# Tuning a minibinder against a lipocalin-like protein

The starting design is a helical minibinder of 94 residues, set against the loops and strands of a lipocalin-like domain-containing protein from a Marinimicrobia bacterium. All structures and outcomes here are computed, with no experiment behind them.

Target sequence: MKMIFVLLISIIFFYSCEEEEVIEEQSLVGSWEQFEKKTTSSGGWQPLPNGFFWNITFNSDGTHINAQGNFMATYDCTGTWLVSGSRLTIANDCGRKKQDLKMHFSIEDSVLSWVHEFSEAGEKFKRK

Starting binder: SESVAEAFRILDELTRIGEAGGPTPEQREEAKELFVRAIRIALASGDEELLRALYAFMRKHSSYQVQQNILYEAFGGDDDRVDEAMAILERAAQ

Backbone model:
Amino acid sequence: MKMIFVLLISIIFFYSCEEEEVIEEQSLVGSWEQFEKKTTSSGGWQPLPNGFFWNITFNSDGTHINAQGNFMATYDCTGTWLVSGSRLTIANDCGRKKQDLKMHFSIEDSVLSWVHEFSEAGEKFKRK
Amino acid sequence: SESVAEAFRILDELTRIGEAGGPTPEQREEAKELFVRAIRIALASGDEELLRALYAFMRKHSSYQVQQNILYEAFGGDDDRVDEAMAILERAAQ
Repeated sequence: MKMIFVLLISIIFFYSCEEEEVIEEQSLVGSWEQFEKKTTSSGGWQPLPNGFFWNITFNSDGTHINAQGNFMATYDCTGTWLVSGSRLTIANDCGRKKQDLKMHFSIEDSVLSWVHEFSEAGEKFKRK
Repeated sequence: SESVAEAFRILDELTRIGEAGGPTPEQREEAKELFVRAIRIALASGDEELLRALYAFMRKHSSYQVQQNILYEAFGGDDDRVDEAMAILERAAQ
């Protein structure tokens, strides 16, 4: 009886370890739709003006697809992204390619928020 | 001047178009052309009130990247002209 109990417990733990995959609670991978912005660090979060949008998909292979615009212009871009700790770097293959976007980001309750390192601008996205 | 007055009328029109929402592709292109025209008037005139109004409009209705891309296309892909234009606008807003 004792040895059978130990065997059963060991088998349960073994199967749990072998078949269980760690599902990350927070991941940039996926599709996101902007719903708020701020233009200064001292300003509050504001709703988007009519026609203002930013949709971005982060792919697990380090690529992205994004569309952003307003009522005057829209831009569809692809490019690459990289994460190091809480820092996100985004490179675009369209428009002005002079510099990468660099921001500090966080994800909480399916909301992605970021603030650009040198501008005071920020964006908030909900998971699609 | 008449040019500066026209640029202010353009900003008023763009504000109405932006608030209405839902532009067709043709209406969007027309709005972009109006915006570029207002920017060119402001830069050529150096009128400080117009430059400040334009900068405020840009911060409300464009991300930094969208406004940079509009100017980049308007200036034929000339990064130095875009940098110069942005510096003029930012300085006037101080």

The binder's first three helices gather around a hydrophobic target loop bearing Phe71 and Met72. Helix 4 lies across the target's Gln68 and Tyr75, and acidic residues on helix 5 reach toward its Arg96. Each mutant is built on and compared with the baseline, the best design so far, and its swaps carry forward only if it becomes the new baseline.

1. What's the binding outcome of Glu73 to Gln? Prediction: a reduction. On helix 4, Glu73 hydrogen-bonds to target Tyr75 and rests against it, while Gln finds no lasting contact. Nearby hydrogen bonds from binder Asn69 and Ile70 also go. The two side chains are similar in size, which suggests that the negative charge matters.

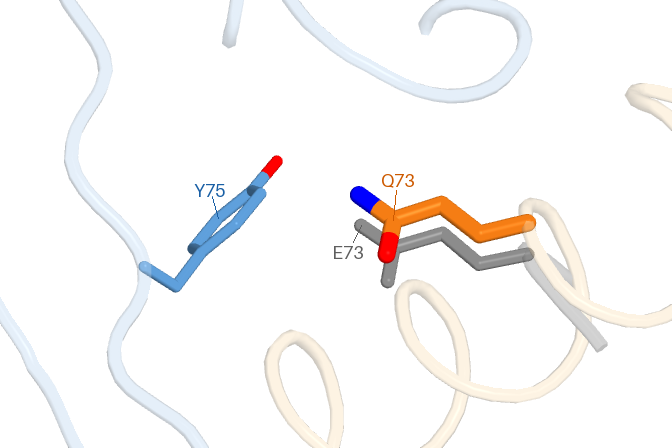
Glu73 to Gln beside target Tyr75, with the old side chain gray, the new one orange and the target blue. Here and below, any dashes link polar atoms that lie close in one sampled model; the discussion ignores those that don't recur across predictions.

2. Can I order Arg59 to Gln without worrying about losing binding? Prediction: yes, binding should hold steady. This helix 3 residue gives up its hydrogen bond to the backbone of target Thr39 but still touches that residue. Its own backbone stays bonded to target Lys37, so arginine looks dispensable.

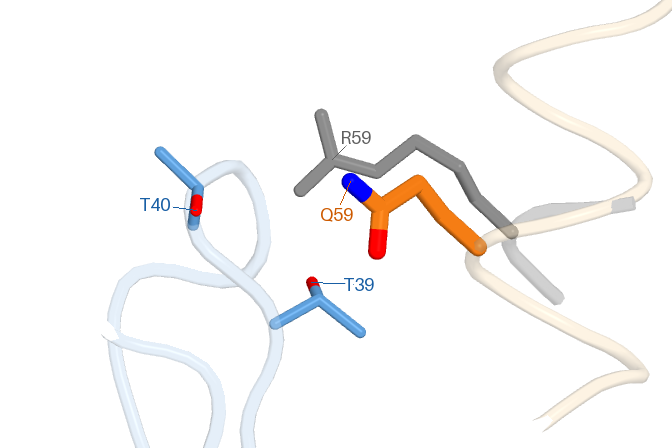
Arg59 to Gln, with target Thr39 and Thr40.

3. Is Arg28 to Lys plus Glu73 to Asp a better binder, a worse binder, or equivalent? Prediction: a better binder. On helix 2, Lys28 stays against target Phe71 and Met72 and hydrogen-bonds to Thr74, which arginine only leaned on. The shorter Asp73 keeps the charge and the bond to target Tyr75. Either swap could be responsible, and both enter the baseline.

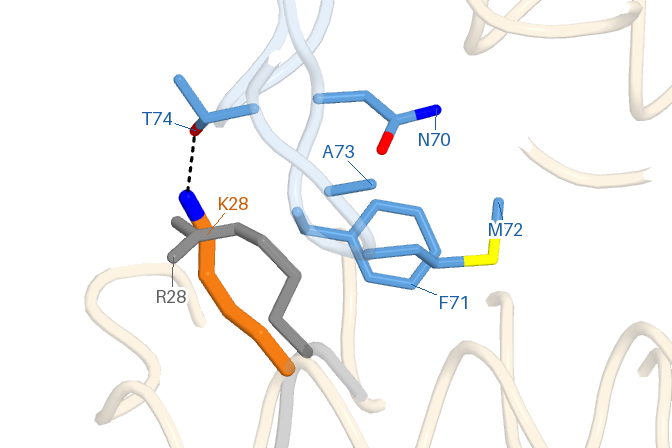
Arg28 to Lys, with the target stretch from Asn70 to Thr74.

4. Does Lys28 to Trp with Tyr72 to Gln strengthen or weaken the complex? Prediction: it weakens it greatly. Trp28 keeps target Phe71 but trades Met72 and Thr74 for Gly51, while Gln72 on helix 4 hardly reaches target Arg96. The binder shifts, and its Ile17 and Phe57 leave Phe71. The bulky indole may fit poorly, though neither swap is tested alone.

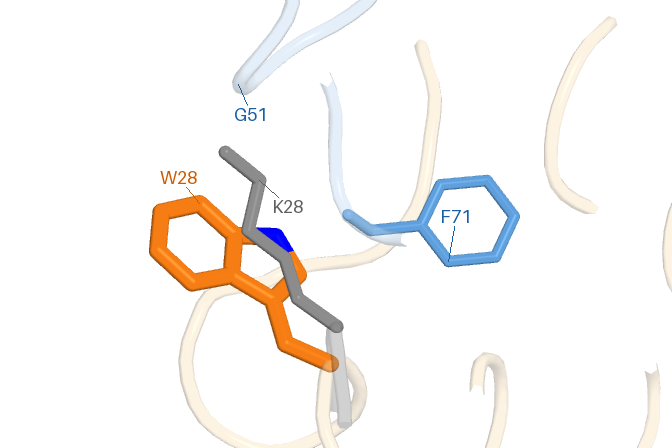
Lys28 to Trp near target Gly51 and Phe71, with the old binder laid onto the new pose.

5. What happens to binding with Asp79 to Glu? Prediction: no meaningful shift. The longer side chain on helix 5 exchanges a salt bridge to target Arg96 for contact with Lys97. This basic loop seems to accept more than one arrangement.

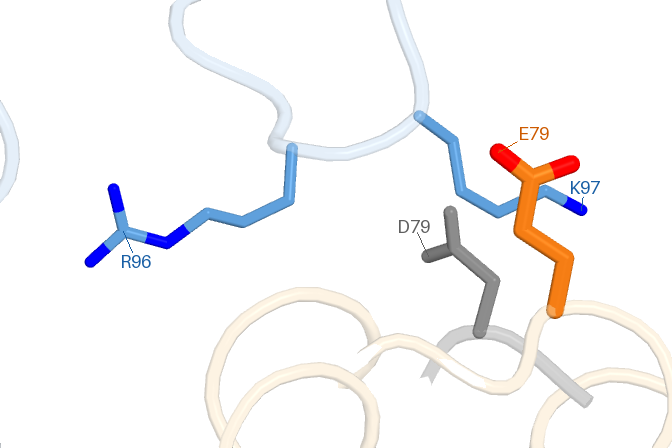
Asp79 to Glu, with target Arg96 and Lys97.

6. Can I order Arg59 to Thr and expect to keep binding? Prediction: yes, it should stay level. In this baseline, position 59 bonds to target Lys37 through its backbone, which a small threonine can do just as well.

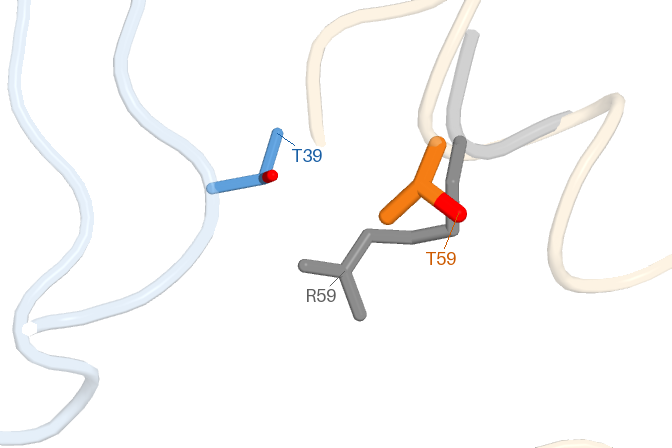
Arg59 to Thr beside target Thr39.

7. How does Lys60 to Glu rate: better, worse, or equivalent? Prediction: equivalent. This helix 3 residue also uses its backbone to bond to target Lys37. The bond survives the charge reversal, and the new acid forms no salt bridge with that lysine.

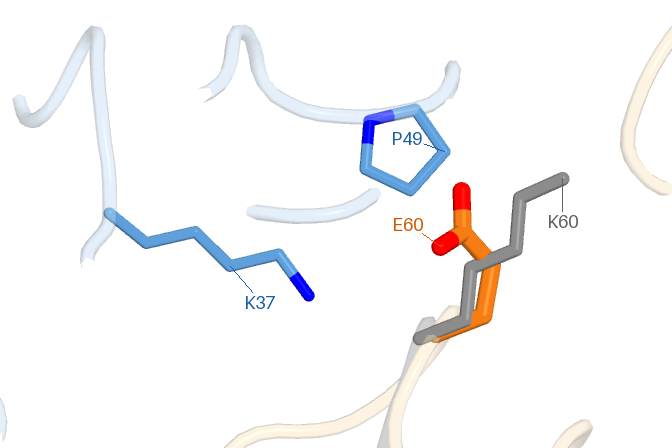
Lys60 to Glu, with target Lys37 and Pro49.

8. Do Pro23 to Leu and Asp73 to Glu strengthen or weaken the complex? Prediction: they do neither. Leu23, in a binder loop, only grazes target Phe71, where proline sat against it. Glu73 keeps the bond to target Tyr75 and adds packing, while binder Lys28 loses its bond to target Thr74. Gains and losses may cancel.

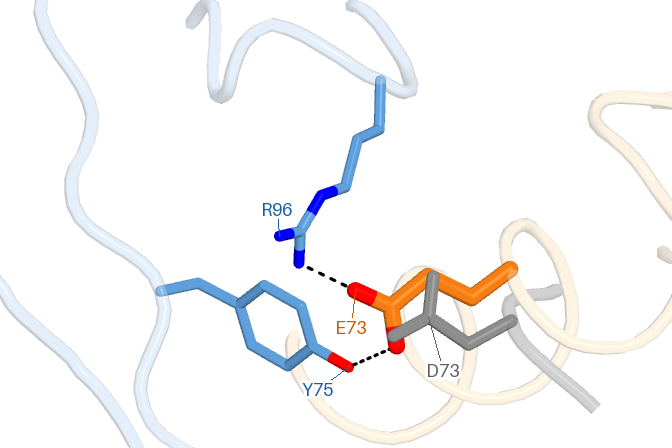
Asp73 to Glu, with target Tyr75 and Arg96.

9. What's the binding outcome of Ile17 to Lys plus Lys28 to Leu? Prediction: a large reduction. On helix 1, Ile17 covers target Phe71, but lysine makes no stable contact. Leu28 leaves target Phe71, Met72 and Thr74 for Gly51. Both swaps take packing away from the hydrophobic loop, a likely cause of the drop, though their shares cannot be separated.

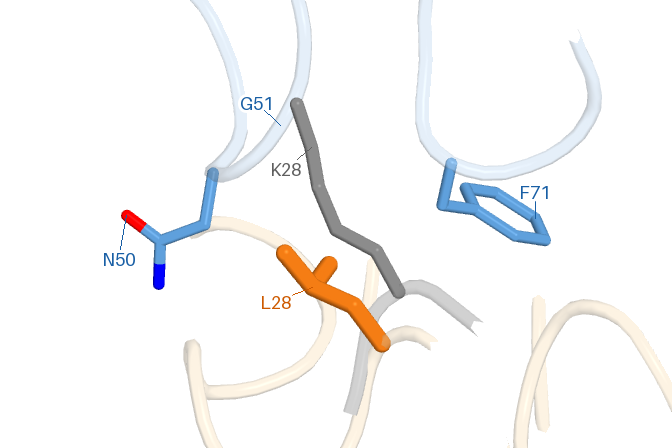
Lys28 to Leu near target Asn50, Gly51 and Phe71, with the old binder laid onto the new pose.

10. Can I order Glu29 to Asp with Ile70 to Tyr without risking binding? Prediction: no, binding likely drops sharply. Position 29 on helix 2 loses only a faint touch on target Met72. On helix 4, Tyr70 reaches target Asn70 and Met72 but gives up the packing and backbone hydrogen bond that isoleucine had with Tyr75. That loss makes the large ring the likelier culprit.

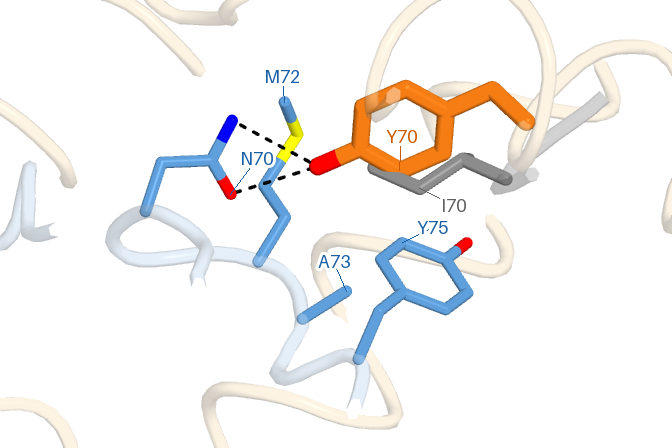
Ile70 to Tyr, with target Asn70, Met72, Ala73 and Tyr75.

11. Is Lys60 to Tyr plus Ile70 to Met better, worse, or equivalent? Prediction: a better binder. Tyr60 keeps the backbone bond to target Lys37 and adds packing against Pro49. Met70 reaches target Met72 while staying on Ala73 and Tyr75, perhaps because a flexible chain fits where a rigid ring struggles. The gain belongs to the pair, and both join the baseline.

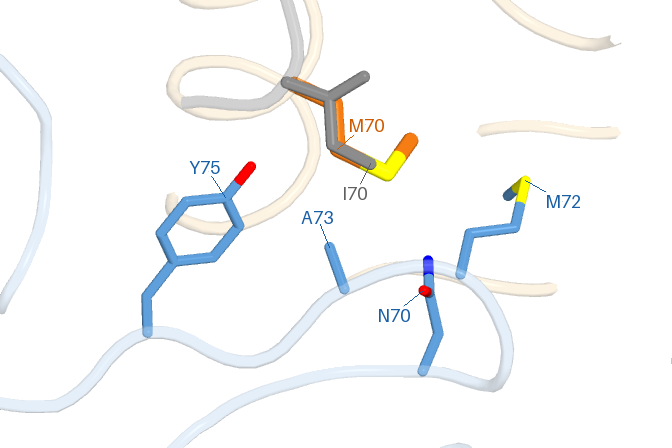
Ile70 to Met, with target Asn70, Met72, Ala73 and Tyr75.

12. Do Glu30 to Ala and Tyr72 to Ser strengthen or weaken the complex? Prediction: neither. Position 30 on helix 2 has no lasting target contact in either form, and Ser72 still touches target Arg96. The aromatic ring appears optional, which points further suspicion at Trp28 in mutant 4.

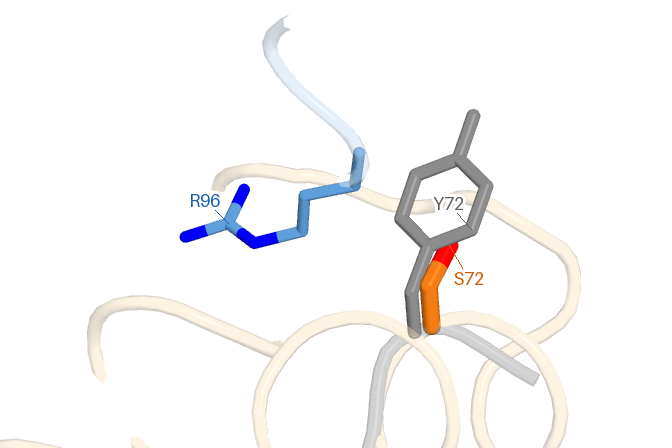
Tyr72 to Ser beside target Arg96.

13. What do His61 to Ser and Asp73 to Val do to binding? Prediction: a large reduction. On helix 3, His61 touches target Phe71 and bonds through its backbone to Asn70, whereas serine meets Phe52 instead. Val73 trades the bond to target Tyr75 for contact with Met72. The binder shifts and its Lys28 loses hold of the target loop, plausibly because two supports change at once.

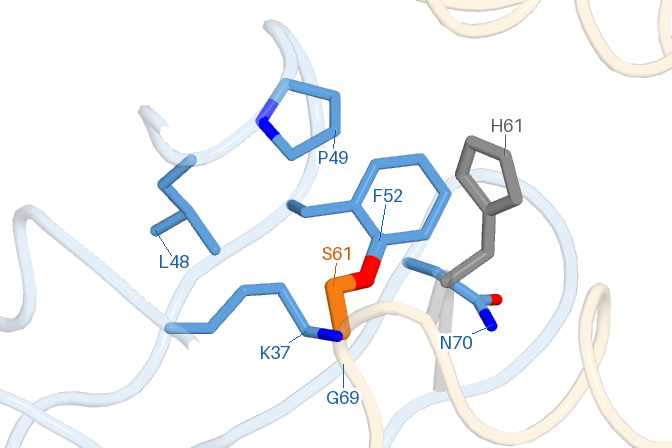
His61 to Ser near target Phe52, Gly69 and Asn70, with the old binder laid onto the new pose.

14. Can I order Lys28 to Phe with Val82 to Asp without losing binding? Prediction: yes, binding should hold steady. Phe28 loses the hydrogen bond to target Thr74 but lies along Phe71 through Thr74, so covering this stretch may matter more than carrying a charge. On helix 5, Asp82 replaces contact with target Arg96 by a salt bridge to Lys97, which could also offset a loss.

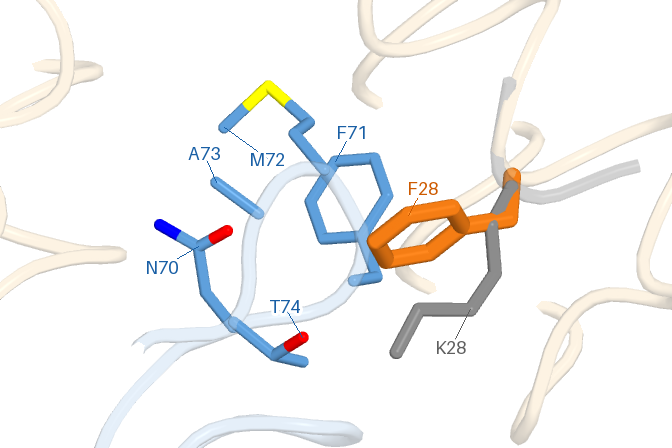
Lys28 to Phe, with the target stretch from Asn70 to Thr74.

15. How does Lys32 to Leu rate: better, worse, or equivalent? Prediction: a better binder. Both side chains reach from helix 2 to target Met72, but uncharged leucine probably suits the greasy methionine better. Elsewhere, binder Arg59 bonds to the backbone of target Thr39, and binder Asp73 gives up its bond to target Tyr75 for contact with Arg96. Leu32 joins the baseline.

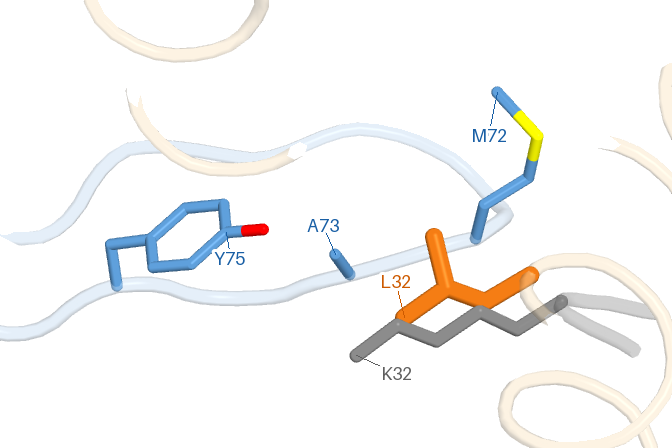
Lys32 to Leu, with target Met72, Ala73 and Tyr75.

16. Does Arg59 to Tyr with Tyr72 to Glu strengthen or weaken the complex? Prediction: it weakens it. Tyr59 touches target Thr39 without arginine's hydrogen bond, and Glu72 keeps target Arg96 but loses Lys97. Binder Gln65 and Gln68 also release target Gln99. Both swapped positions have tolerated other changes, so this rearrangement along helix 4 may be the real cost.

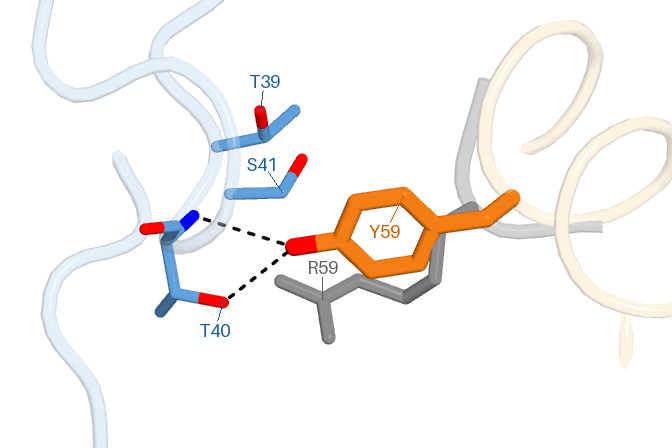
Arg59 to Tyr, with target Thr39, Thr40 and Ser41.

17. What's the binding outcome of Pro23 to Val plus Tyr60 to Lys? Prediction: no meaningful shift. Val23 only brushes target Phe71, and Lys60 loses the backbone bond to target Lys37 and most contact with Pro49. The contacts don't explain why this costs so little, but the result hints that Met70 matters more than Tyr60 in mutant 11.

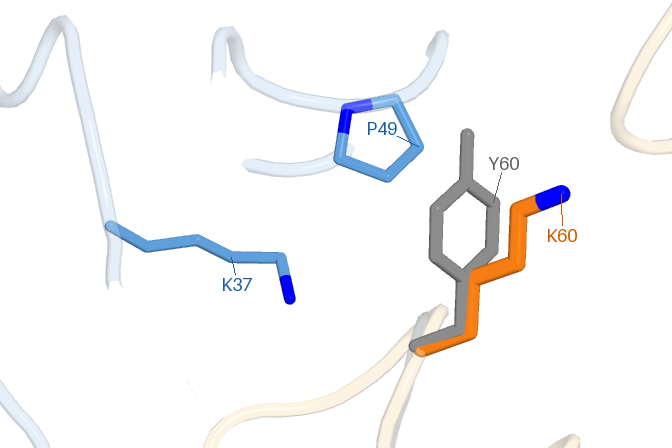
Tyr60 to Lys, with target Lys37 and Pro49.

18. Can I order Gly18 to Asn with Phe57 to Tyr and keep binding? Prediction: yes, it should be about the same. On helix 1, where glycine made only glancing contact, Asn18 hydrogen-bonds to target Asn50 and touches Phe71. However, binder Glu19 loses its own bond to Asn50, and Tyr57 on helix 3 keeps target Phe71 but drops Met72. The trade appears even.

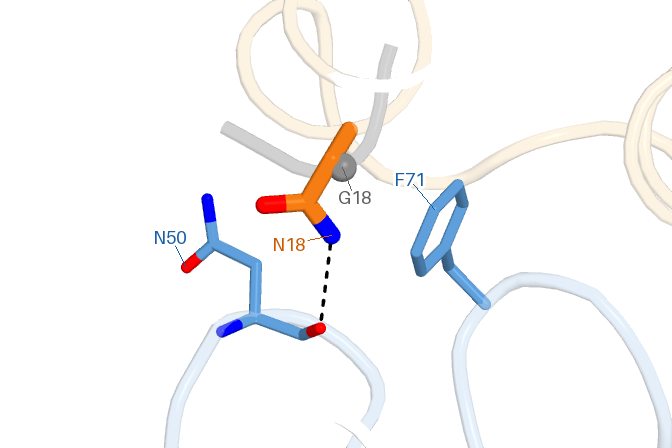
Gly18 to Asn, with target Asn50 and Phe71.

19. Is Asn69 to Asp a better binder, a worse binder, or equivalent? Prediction: a worse binder. On helix 4, Asp69 gains a salt bridge to target Arg96 but loses contact with Cys94 and the hydrogen bond to Gln99. Binder Gln65 and Gln68 let go of Gln99 too, as in mutant 16. Asparagine's side chain can donate hydrogen bonds and aspartate's cannot, which may be why this network unravels.

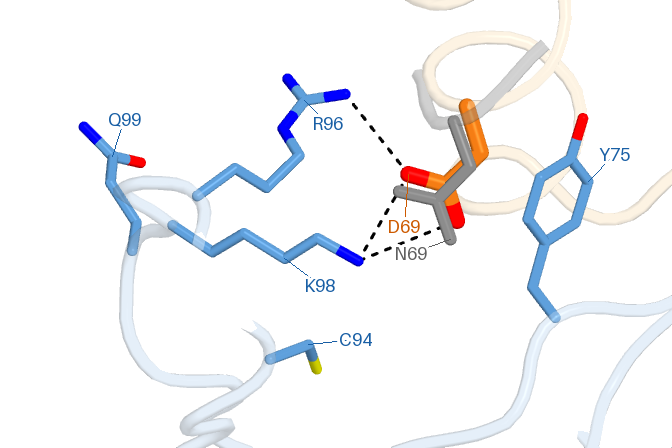
Asn69 to Asp, with target Tyr75, Cys94, Arg96, Lys98 and Gln99.

The best design overall is mutant 15, predicted to bind far better than the start, with a confidently modelled interface. It carries Arg28 to Lys, Lys32 to Leu, Lys60 to Tyr, Ile70 to Met and Glu73 to Asp.

Final binder: SESVAEAFRILDELTRIGEAGGPTPEQKEEALELFVRAIRIALASGDEELLRALYAFMRYHSSYQVQQNMLYDAFGGDDDRVDEAMAILERAAQ

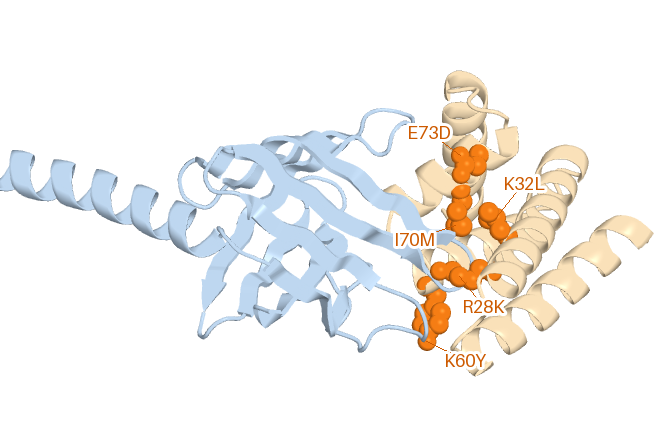
The whole final complex, with the target pale blue, the binder pale orange and the side chains that differ from the start as orange spheres.

The predictions favor a binder that encloses target Phe71 and Met72 in a mostly hydrophobic pocket, built here from Leu14, Ile17, Ala31, Leu32, Phe35, Phe57 and His61. Leucine at 32 is the one gain traced to a single swap. Binder position 28 should lie along the same loop, as Lys, Arg and Phe do, and position 70 suits a nonaromatic hydrophobe such as Met that stays on target Tyr75.

On the polar side, the predictions favor an acid at binder position 73, near target Tyr75 and Arg96, and a neutral Asn69 that joins binder Gln65 and Gln68 in holding target Gln99. Binder positions 23, 59, 60, 72 and 79 allow some variety, though Tyr59 with Glu72 fares worse.

Avoid Gln at 73 and Asp at 69, and be wary of Lys17, Trp28, Leu28, Ser61, Tyr70 and Val73, each seen only in a double swap. The largest predicted losses all come with binder side chains pulling away from target Phe71 or Tyr75.